The target is a YlbF family regulator from Peptococcaceae.

Target sequence: MLGTGGVKVSLEKIYDMAVELGKAIAETEEFKDMKQSELAIMRNEDAAGLVEKLNNAKRGVERKKMLGELTEADAIEMGEIEKEVLSNQVVKQSFEANAMFNNFMQKISVKIRDGIREKSDHLV

Starting nanobody (VHH), numbered sequentially along the chain: QVQLVESGGGLVQAGGSLRLSCAASGSLSSFSAVGWYRQAPGKQRELVAVIDSDGTLDYADSVEGRSTISSDNAKNTVYLQLSSLKPEDTAVYYCNAAKFFFPFDIPLERYWGQGTQVTVSS

A model of the two together, with the target as the first chain:
Amino acid sequence: MLGTGGVKVSLEKIYDMAVELGKAIAETEEFKDMKQSELAIMRNEDAAGLVEKLNNAKRGVERKKMLGELTEADAIEMGEIEKEVLSNQVVKQSFEANAMFNNFMQKISVKIRDGIREKSDHLV
Amino acid sequence: QVQLVESGGGLVQAGGSLRLSCAASGSLSSFSAVGWYRQAPGKQRELVAVIDSDGTLDYADSVEGRSTISSDNAKNTVYLQLSSLKPEDTAVYYCNAAKFFFPFDIPLERYWGQGTQVTVSS
């Protein structure tokens, strides 16, 4: 009887679709590998300590950059810390898993933009 | 800036049980993981048990089968039940809350309590 459905999409429906996407993302190998790598760091105090050392160093460099005080010696020291951190196999594997997940999420963002572009092209 | 306060430690005989509590000054749901570490004299601090944000539990091999971690989000409190205690379990037990940040900057931030002493006599 009613073929008069509008082209109206409620915000609630959009939010529901986002939740379903999130559920699907949680089933991916990329997400699972990232979560497993977080637990591995927590089990390994040496790895956790190295990640904390890296975080502290990054904050220090960012502060110096904001103050215009960053030196070449700071960059060399930062490079040595990064080298030390990546020599730990648990940390290295966690960085790789995180990079894979971030790359996957960037692809998801591209697909969302593709959908917006496709619909917008039909509105002209 | 979350504050964590442990309680429930003390002296217990081998074979006994204790329940440790950790009260947080803020919502525990904002963390990637919440759990317990311990440090015995002269040893490196080690993970005991953790709950991550999706509810996955992880236990150190040394306490598997003898410990249970749980949380009460309404009270912003995490618990560690220890049973069949051994003298080797003697340590300071620390509550911990951890954040892993997205995106690709990988800062691990860990927030620690002051610790509660557990002493297991033989």

All structures and binding effects here are computed estimates that only experiments could confirm.

What happens when L108F puts an aromatic ring into the binder's CDR3 loop?

Result: Predicted affinity increases. The starting design has no reliable binding position, whereas Phe108 rests against target Ile41, Ala48, Val51 and Glu52, with a backbone hydrogen bond to Asn55. The broad ring probably helps settle the loop on this largely nonpolar patch. This variant becomes the parent sequence.

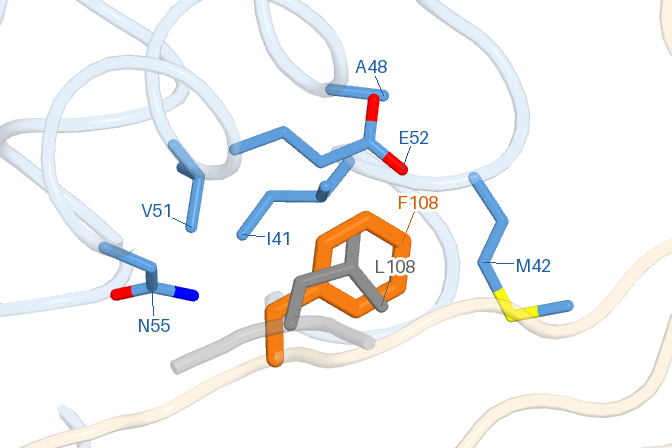
L108F, with the old side chain gray, the new one orange, and target residues including Ile41, Val51 and Asn55 blue. The close-ups each come from a single predicted structure, whose polar contacts are dashed; only those that persist from model to model count as bonds in the text.

Does F102L, trading a CDR3 ring for a branched chain, make a difference?

Result: It is predicted to diminish binding. Phe102 lies against target Met34, while Leu102 meets Phe95 and Asn98 instead. Although some contacts form elsewhere, the ring appears to fit better, and Phe102 stays.

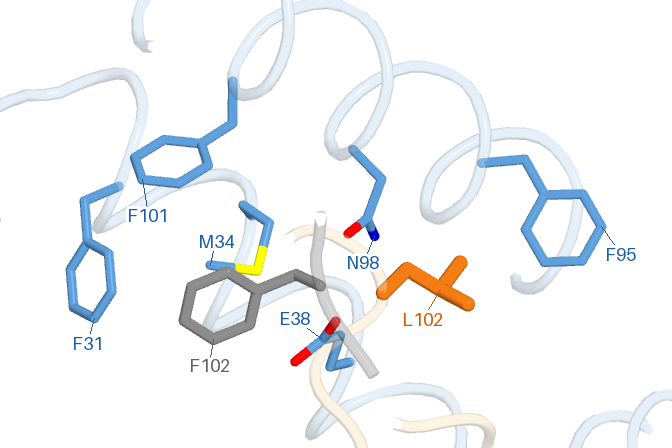
F102L beside target Met34, Phe95 and Asn98.

What about F102V, a smaller branched chain in the same place?

Result: Predicted affinity decreases. The model no longer places the binder with confidence, perhaps because valine is too short to replace the ring against target Met34.

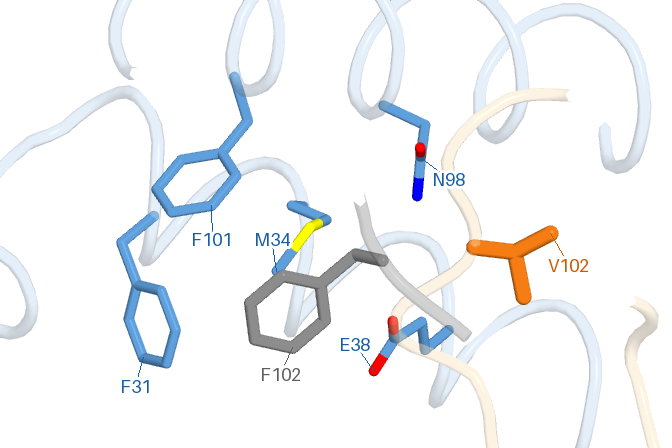
F102V near target Phe31, Met34 and Glu38.

How do V50F in CDR2 and F100N in CDR3 fare together?

Result: The pair is predicted to diminish binding. In the parent sequence, Val50 touches target Met42, and Phe100 touches Glu38 and Met42; the variant has no dependable placement. Crowding at 50 or lost nonpolar surface at 100 could be responsible.

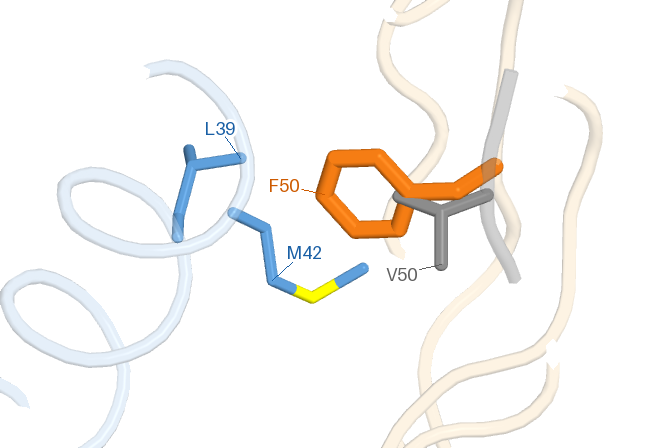
V50F with target Leu39 and Met42.

What follows from S32E in CDR1 combined with D105Q in CDR3?

Result: Computed affinity decreases. Binder residue 32 only grazes target Lys35 before and after, while residue 105 exchanges a faint contact with target Lys58 for one with Asn98. These marginal contacts do not explain the decline.

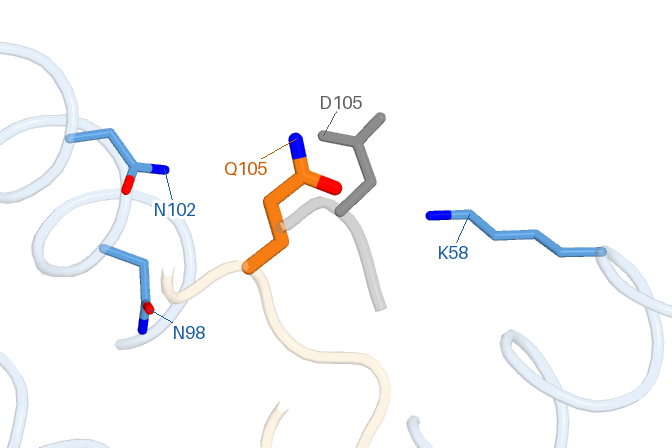
D105Q among target Lys58, Asn98 and Asn102.

And if S32V accompanies D52E in CDR2?

Result: Predicted affinity decreases sharply. Asp52 forms a salt bridge with target Lys35, which Ser32 merely brushes, and the variant cannot be docked reliably. Glutamate keeps the charge but may be too long for the bridge, though Val32 could also contribute.

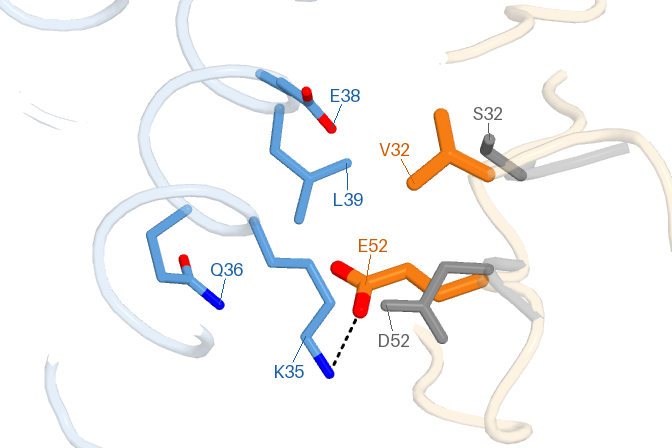
D52E and S32V near target Lys35, Glu38 and Leu39.

How does the interface respond to a positive charge from F108R?

Result: This replacement is predicted to diminish binding greatly. No convincing complex remains. A likely reason is that charged arginine suits target Ile41, Ala48 and Val51 poorly compared with the nonpolar ring it replaces.

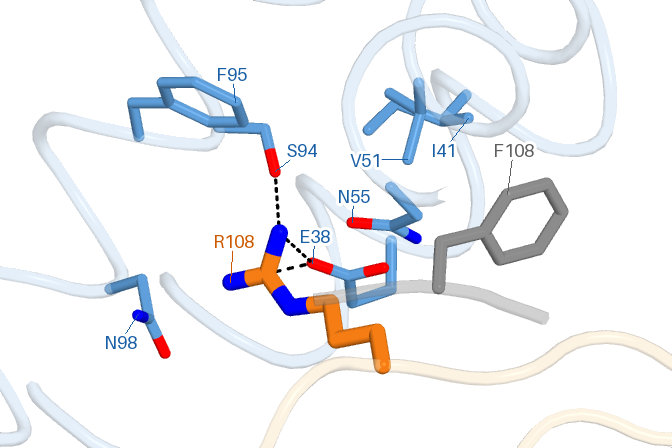
F108R with target Ile41, Val51 and Asn55.

What do F102I and E109D, both in CDR3, do together?

Result: Predicted affinity decreases. Ile102 still touches target Met34, and Asp109 keeps the salt bridge to target Arg59, but binder Pro103 loses contact with target Asn102. The loop may fit subtly differently, and neither replacement can be singled out.

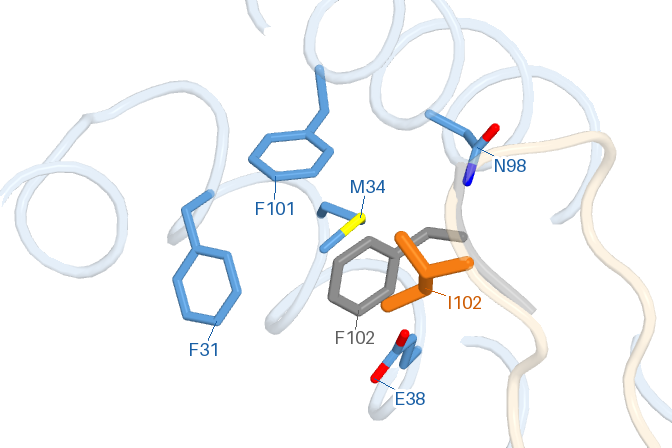
F102I beside target Phe31, Met34 and Asn98.

What is the effect of R110I, which makes a charged CDR3 residue nonpolar?

Result: A large decrease in affinity is predicted. Arg110 forms salt bridges with target Glu45 and Glu52, and with isoleucine the binder's placement becomes uncertain. This acidic patch seems to need a positive partner.

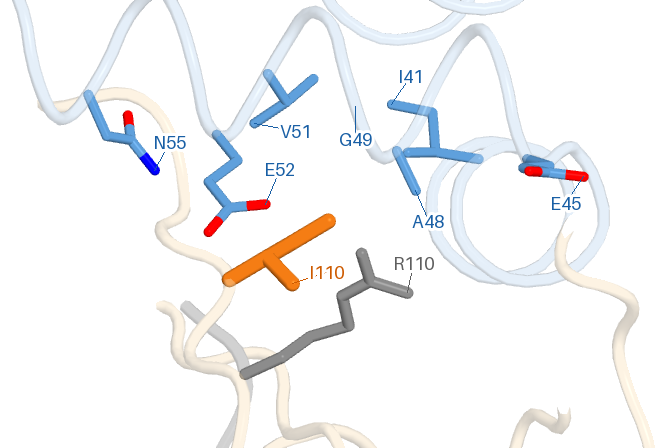
R110I near target Glu45 and Glu52.

What happens when A33Y and F102Y put tyrosines into CDR1 and CDR3?

Result: They are predicted to boost binding. Ala33 touches only target Met42, whereas Tyr33 lies along Glu38, Leu39 and Met42 and hydrogen-bonds to Lys35 and Glu38. Tyr102 keeps the contact with target Met34 and adds Glu38 and Asn98. A ring with a hydroxyl plausibly suits this mix of nonpolar and charged groups, though the separate contributions are unknown. Both replacements enter the parent sequence.

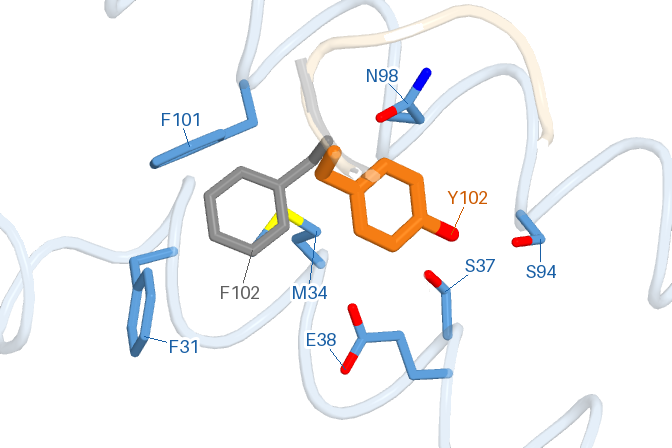
F102Y with target Met34, Glu38 and Asn98.

Do V50I and D52Q in CDR2 change the picture?

Result: Predicted affinity is about unchanged. Ile50, like Val50 in this parent sequence, hardly reaches the target, and Gln52 gives up the salt bridge for light contact with target Lys35 and Leu39. The bridge therefore seems dispensable here, unless Ile50 compensates. Neither replacement is kept.

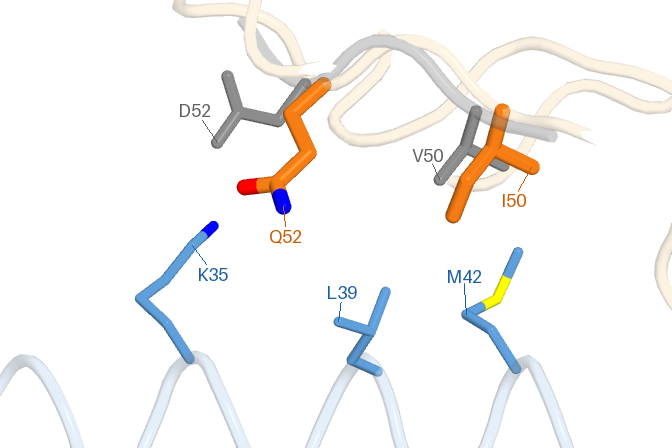
V50I and D52Q beside target Lys35, Leu39 and Met42.

What if D52W puts a large ring at that position?

Result: It is predicted to diminish binding. Trp52 trades the salt bridge for contact with target Lys35, Glu38, Leu39 and Met42, and the binder shifts. Binder Asp54 and Thr56 now engage Lys35, but framework Tyr37 and Gln44 lose their hydrogen bonds to the target's Met42 backbone and Asp46. Accommodating the ring apparently costs more than it returns.

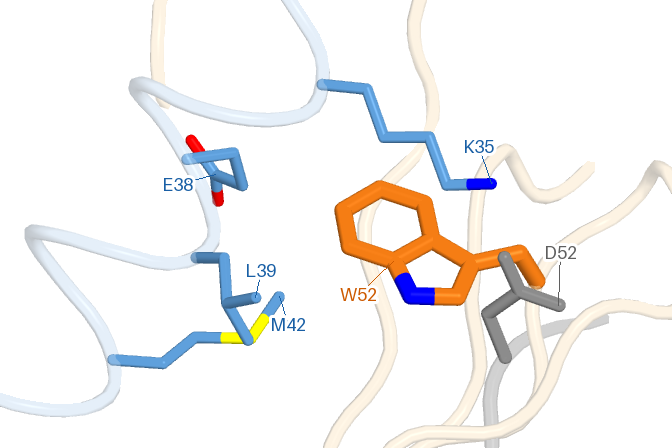
D52W with target Lys35, Glu38, Leu39 and Met42.

How does the design fare with Y33D and Y102M?

Result: Modelled affinity decreases. Asp33 still touches target Met42, but loses the tyrosine's hydrogen bonds and brings a negative charge near Glu38, probably causing repulsion. Met102 holds no lasting contact where Tyr102 meets target Met34, Glu38 and Asn98. Either change could account for the loss.

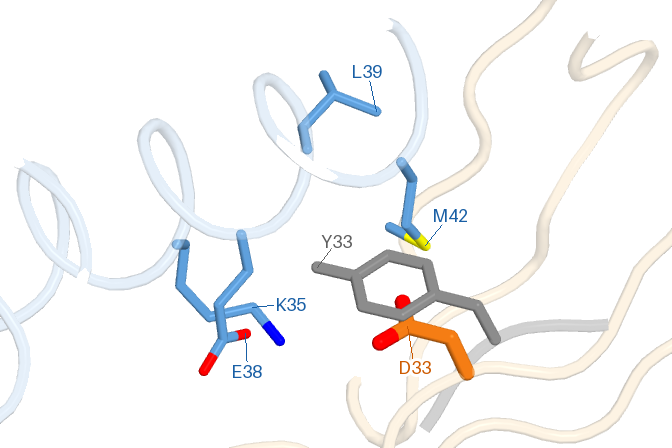
Y33D near target Lys35, Glu38 and Met42.

What does F100L do on its own?

Result: The replacement is predicted to diminish binding. Leu100 keeps the contact with target Glu38 but not Met42, which also loses binder Leu47 and Phe108. The phenyl ring may help organize the packing around this methionine.

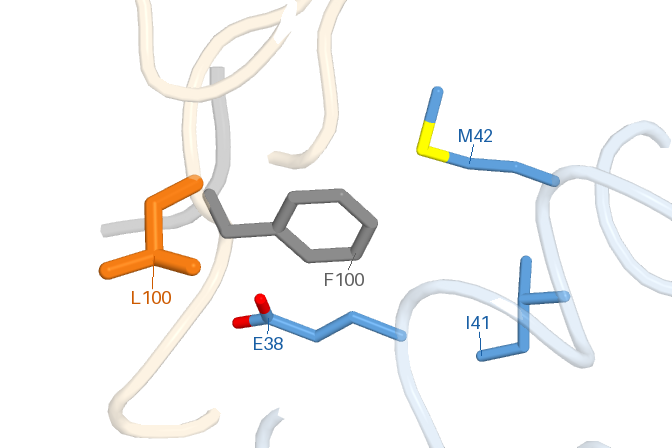
F100L beside target Glu38, Ile41 and Met42.

What comes of enlarging the neighbouring CDR3 ring with F101W?

Result: Predicted affinity increases. Binder Phe101 has no consistent partner, whereas Trp101 reaches target Phe95 and Asn98. Binder Phe100 also gains target Ile41, and Tyr102 gains target Phe31 and a backbone hydrogen bond to Glu38, although a few other contacts lapse. The larger ring seems to span a gap, and Trp101 joins the parent sequence.

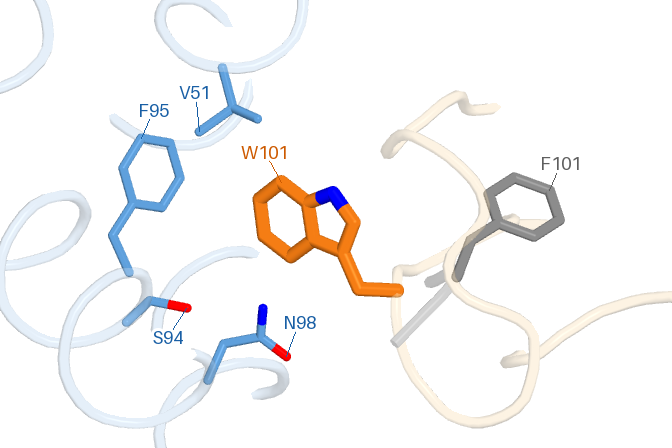
F101W with target Ser94, Phe95 and Asn98.

What happens when F108L restores the original leucine alongside E109Q?

Result: The combination is predicted to boost binding. Leu108 keeps target Ala48, Val51 and the backbone hydrogen bond to Asn55, while releasing Ile41 and Glu52. Gln109 hydrogen-bonds to target Arg59, which Glu109 by now scarcely reaches. Binder Trp101 adds contact with target Met34 and a hydrogen bond to Ser94.

Phenylalanine is favored at 108 in the first trial, so either the remodelled loop no longer needs it or Gln109 outweighs its loss. Both replacements are carried forward.

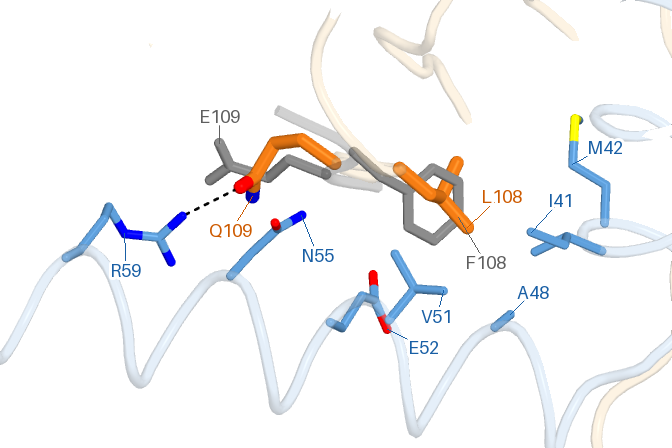
F108L and E109Q near target Ala48, Val51, Asn55 and Arg59.

How do Y33H and F100Y, each swapping one ring for another, affect the complex?

Result: Predicted affinity decreases steeply. His33 still touches target Glu38 and Met42, but lacks the Leu39 contact and the hydrogen bonds to Lys35 and Glu38. Tyr100 keeps target Glu38 and Ile41 but loses Met42, and binder Trp101 loses target Met34 and its backbone hydrogen bond to Glu38. Shorter reach at 33, added polarity at 100, or both may be the cause. Neither replacement is kept.

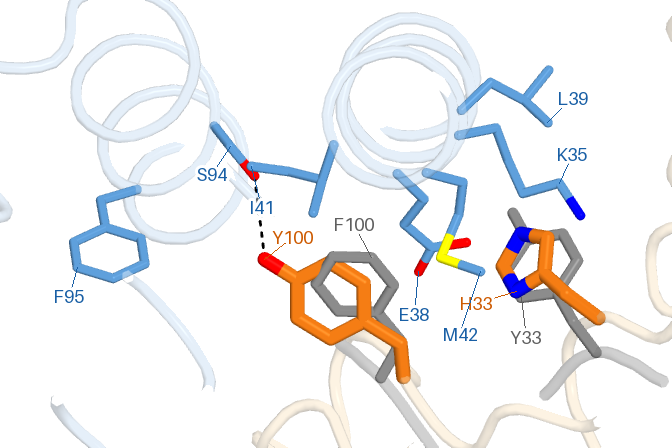
F100Y and Y33H among target Lys35, Glu38, Ile41 and Met42.

The best design overall carries A33Y, F101W, F102Y and E109Q, and is predicted to bind far better than the start, with a confidently modelled interface.

Final sequence: QVQLVESGGGLVQAGGSLRLSCAASGSLSSFSYVGWYRQAPGKQRELVAVIDSDGTLDYADSVEGRSTISSDNAKNTVYLQLSSLKPEDTAVYYCNAAKFWYPFDIPLQRYWGQGTQVTVSS

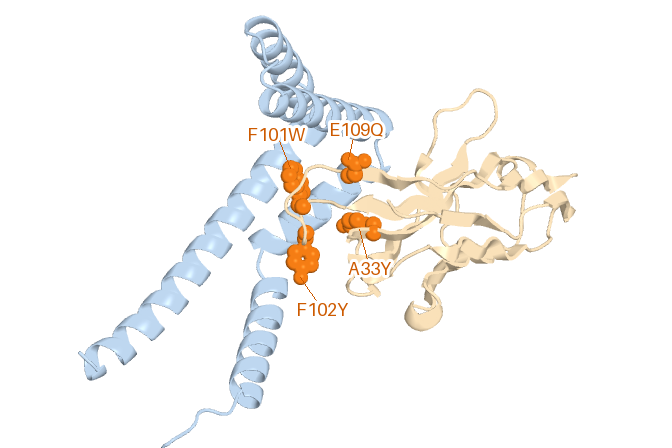
The final complex, with the target pale blue, the binder pale orange, and side chains that differ from the start as orange spheres.

Against this target, the predictions favor aromatic side chains around the helical stretch bearing Met34, Glu38 and Met42. On the binder, that means Tyr33 for packing and hydrogen bonds, Phe100 for nonpolar contact, Trp101 for its reach to target Phe95 and Asn98, and a ring such as tyrosine at 102. Position 108 suits a nonpolar residue, leucine or phenylalanine depending on context, against target Ala48 and Val51.

Around this core, they favor matched polar partners: binder Arg110 for target Glu45 and Glu52, and a hydrogen-bonding residue such as Gln109 for target Arg59. Binder Tyr37, Gln44, Arg45, Leu47 and Asp58 also contact the target, although no trial replaces them.

The predictions disfavor arginine at binder position 108, loss of the charge at 110, aliphatic chains at 100 or 102, and tryptophan at 52. Asp33, Glu52 and the His33 and Tyr100 combination also warrant caution, though each appears only in a trial with paired replacements.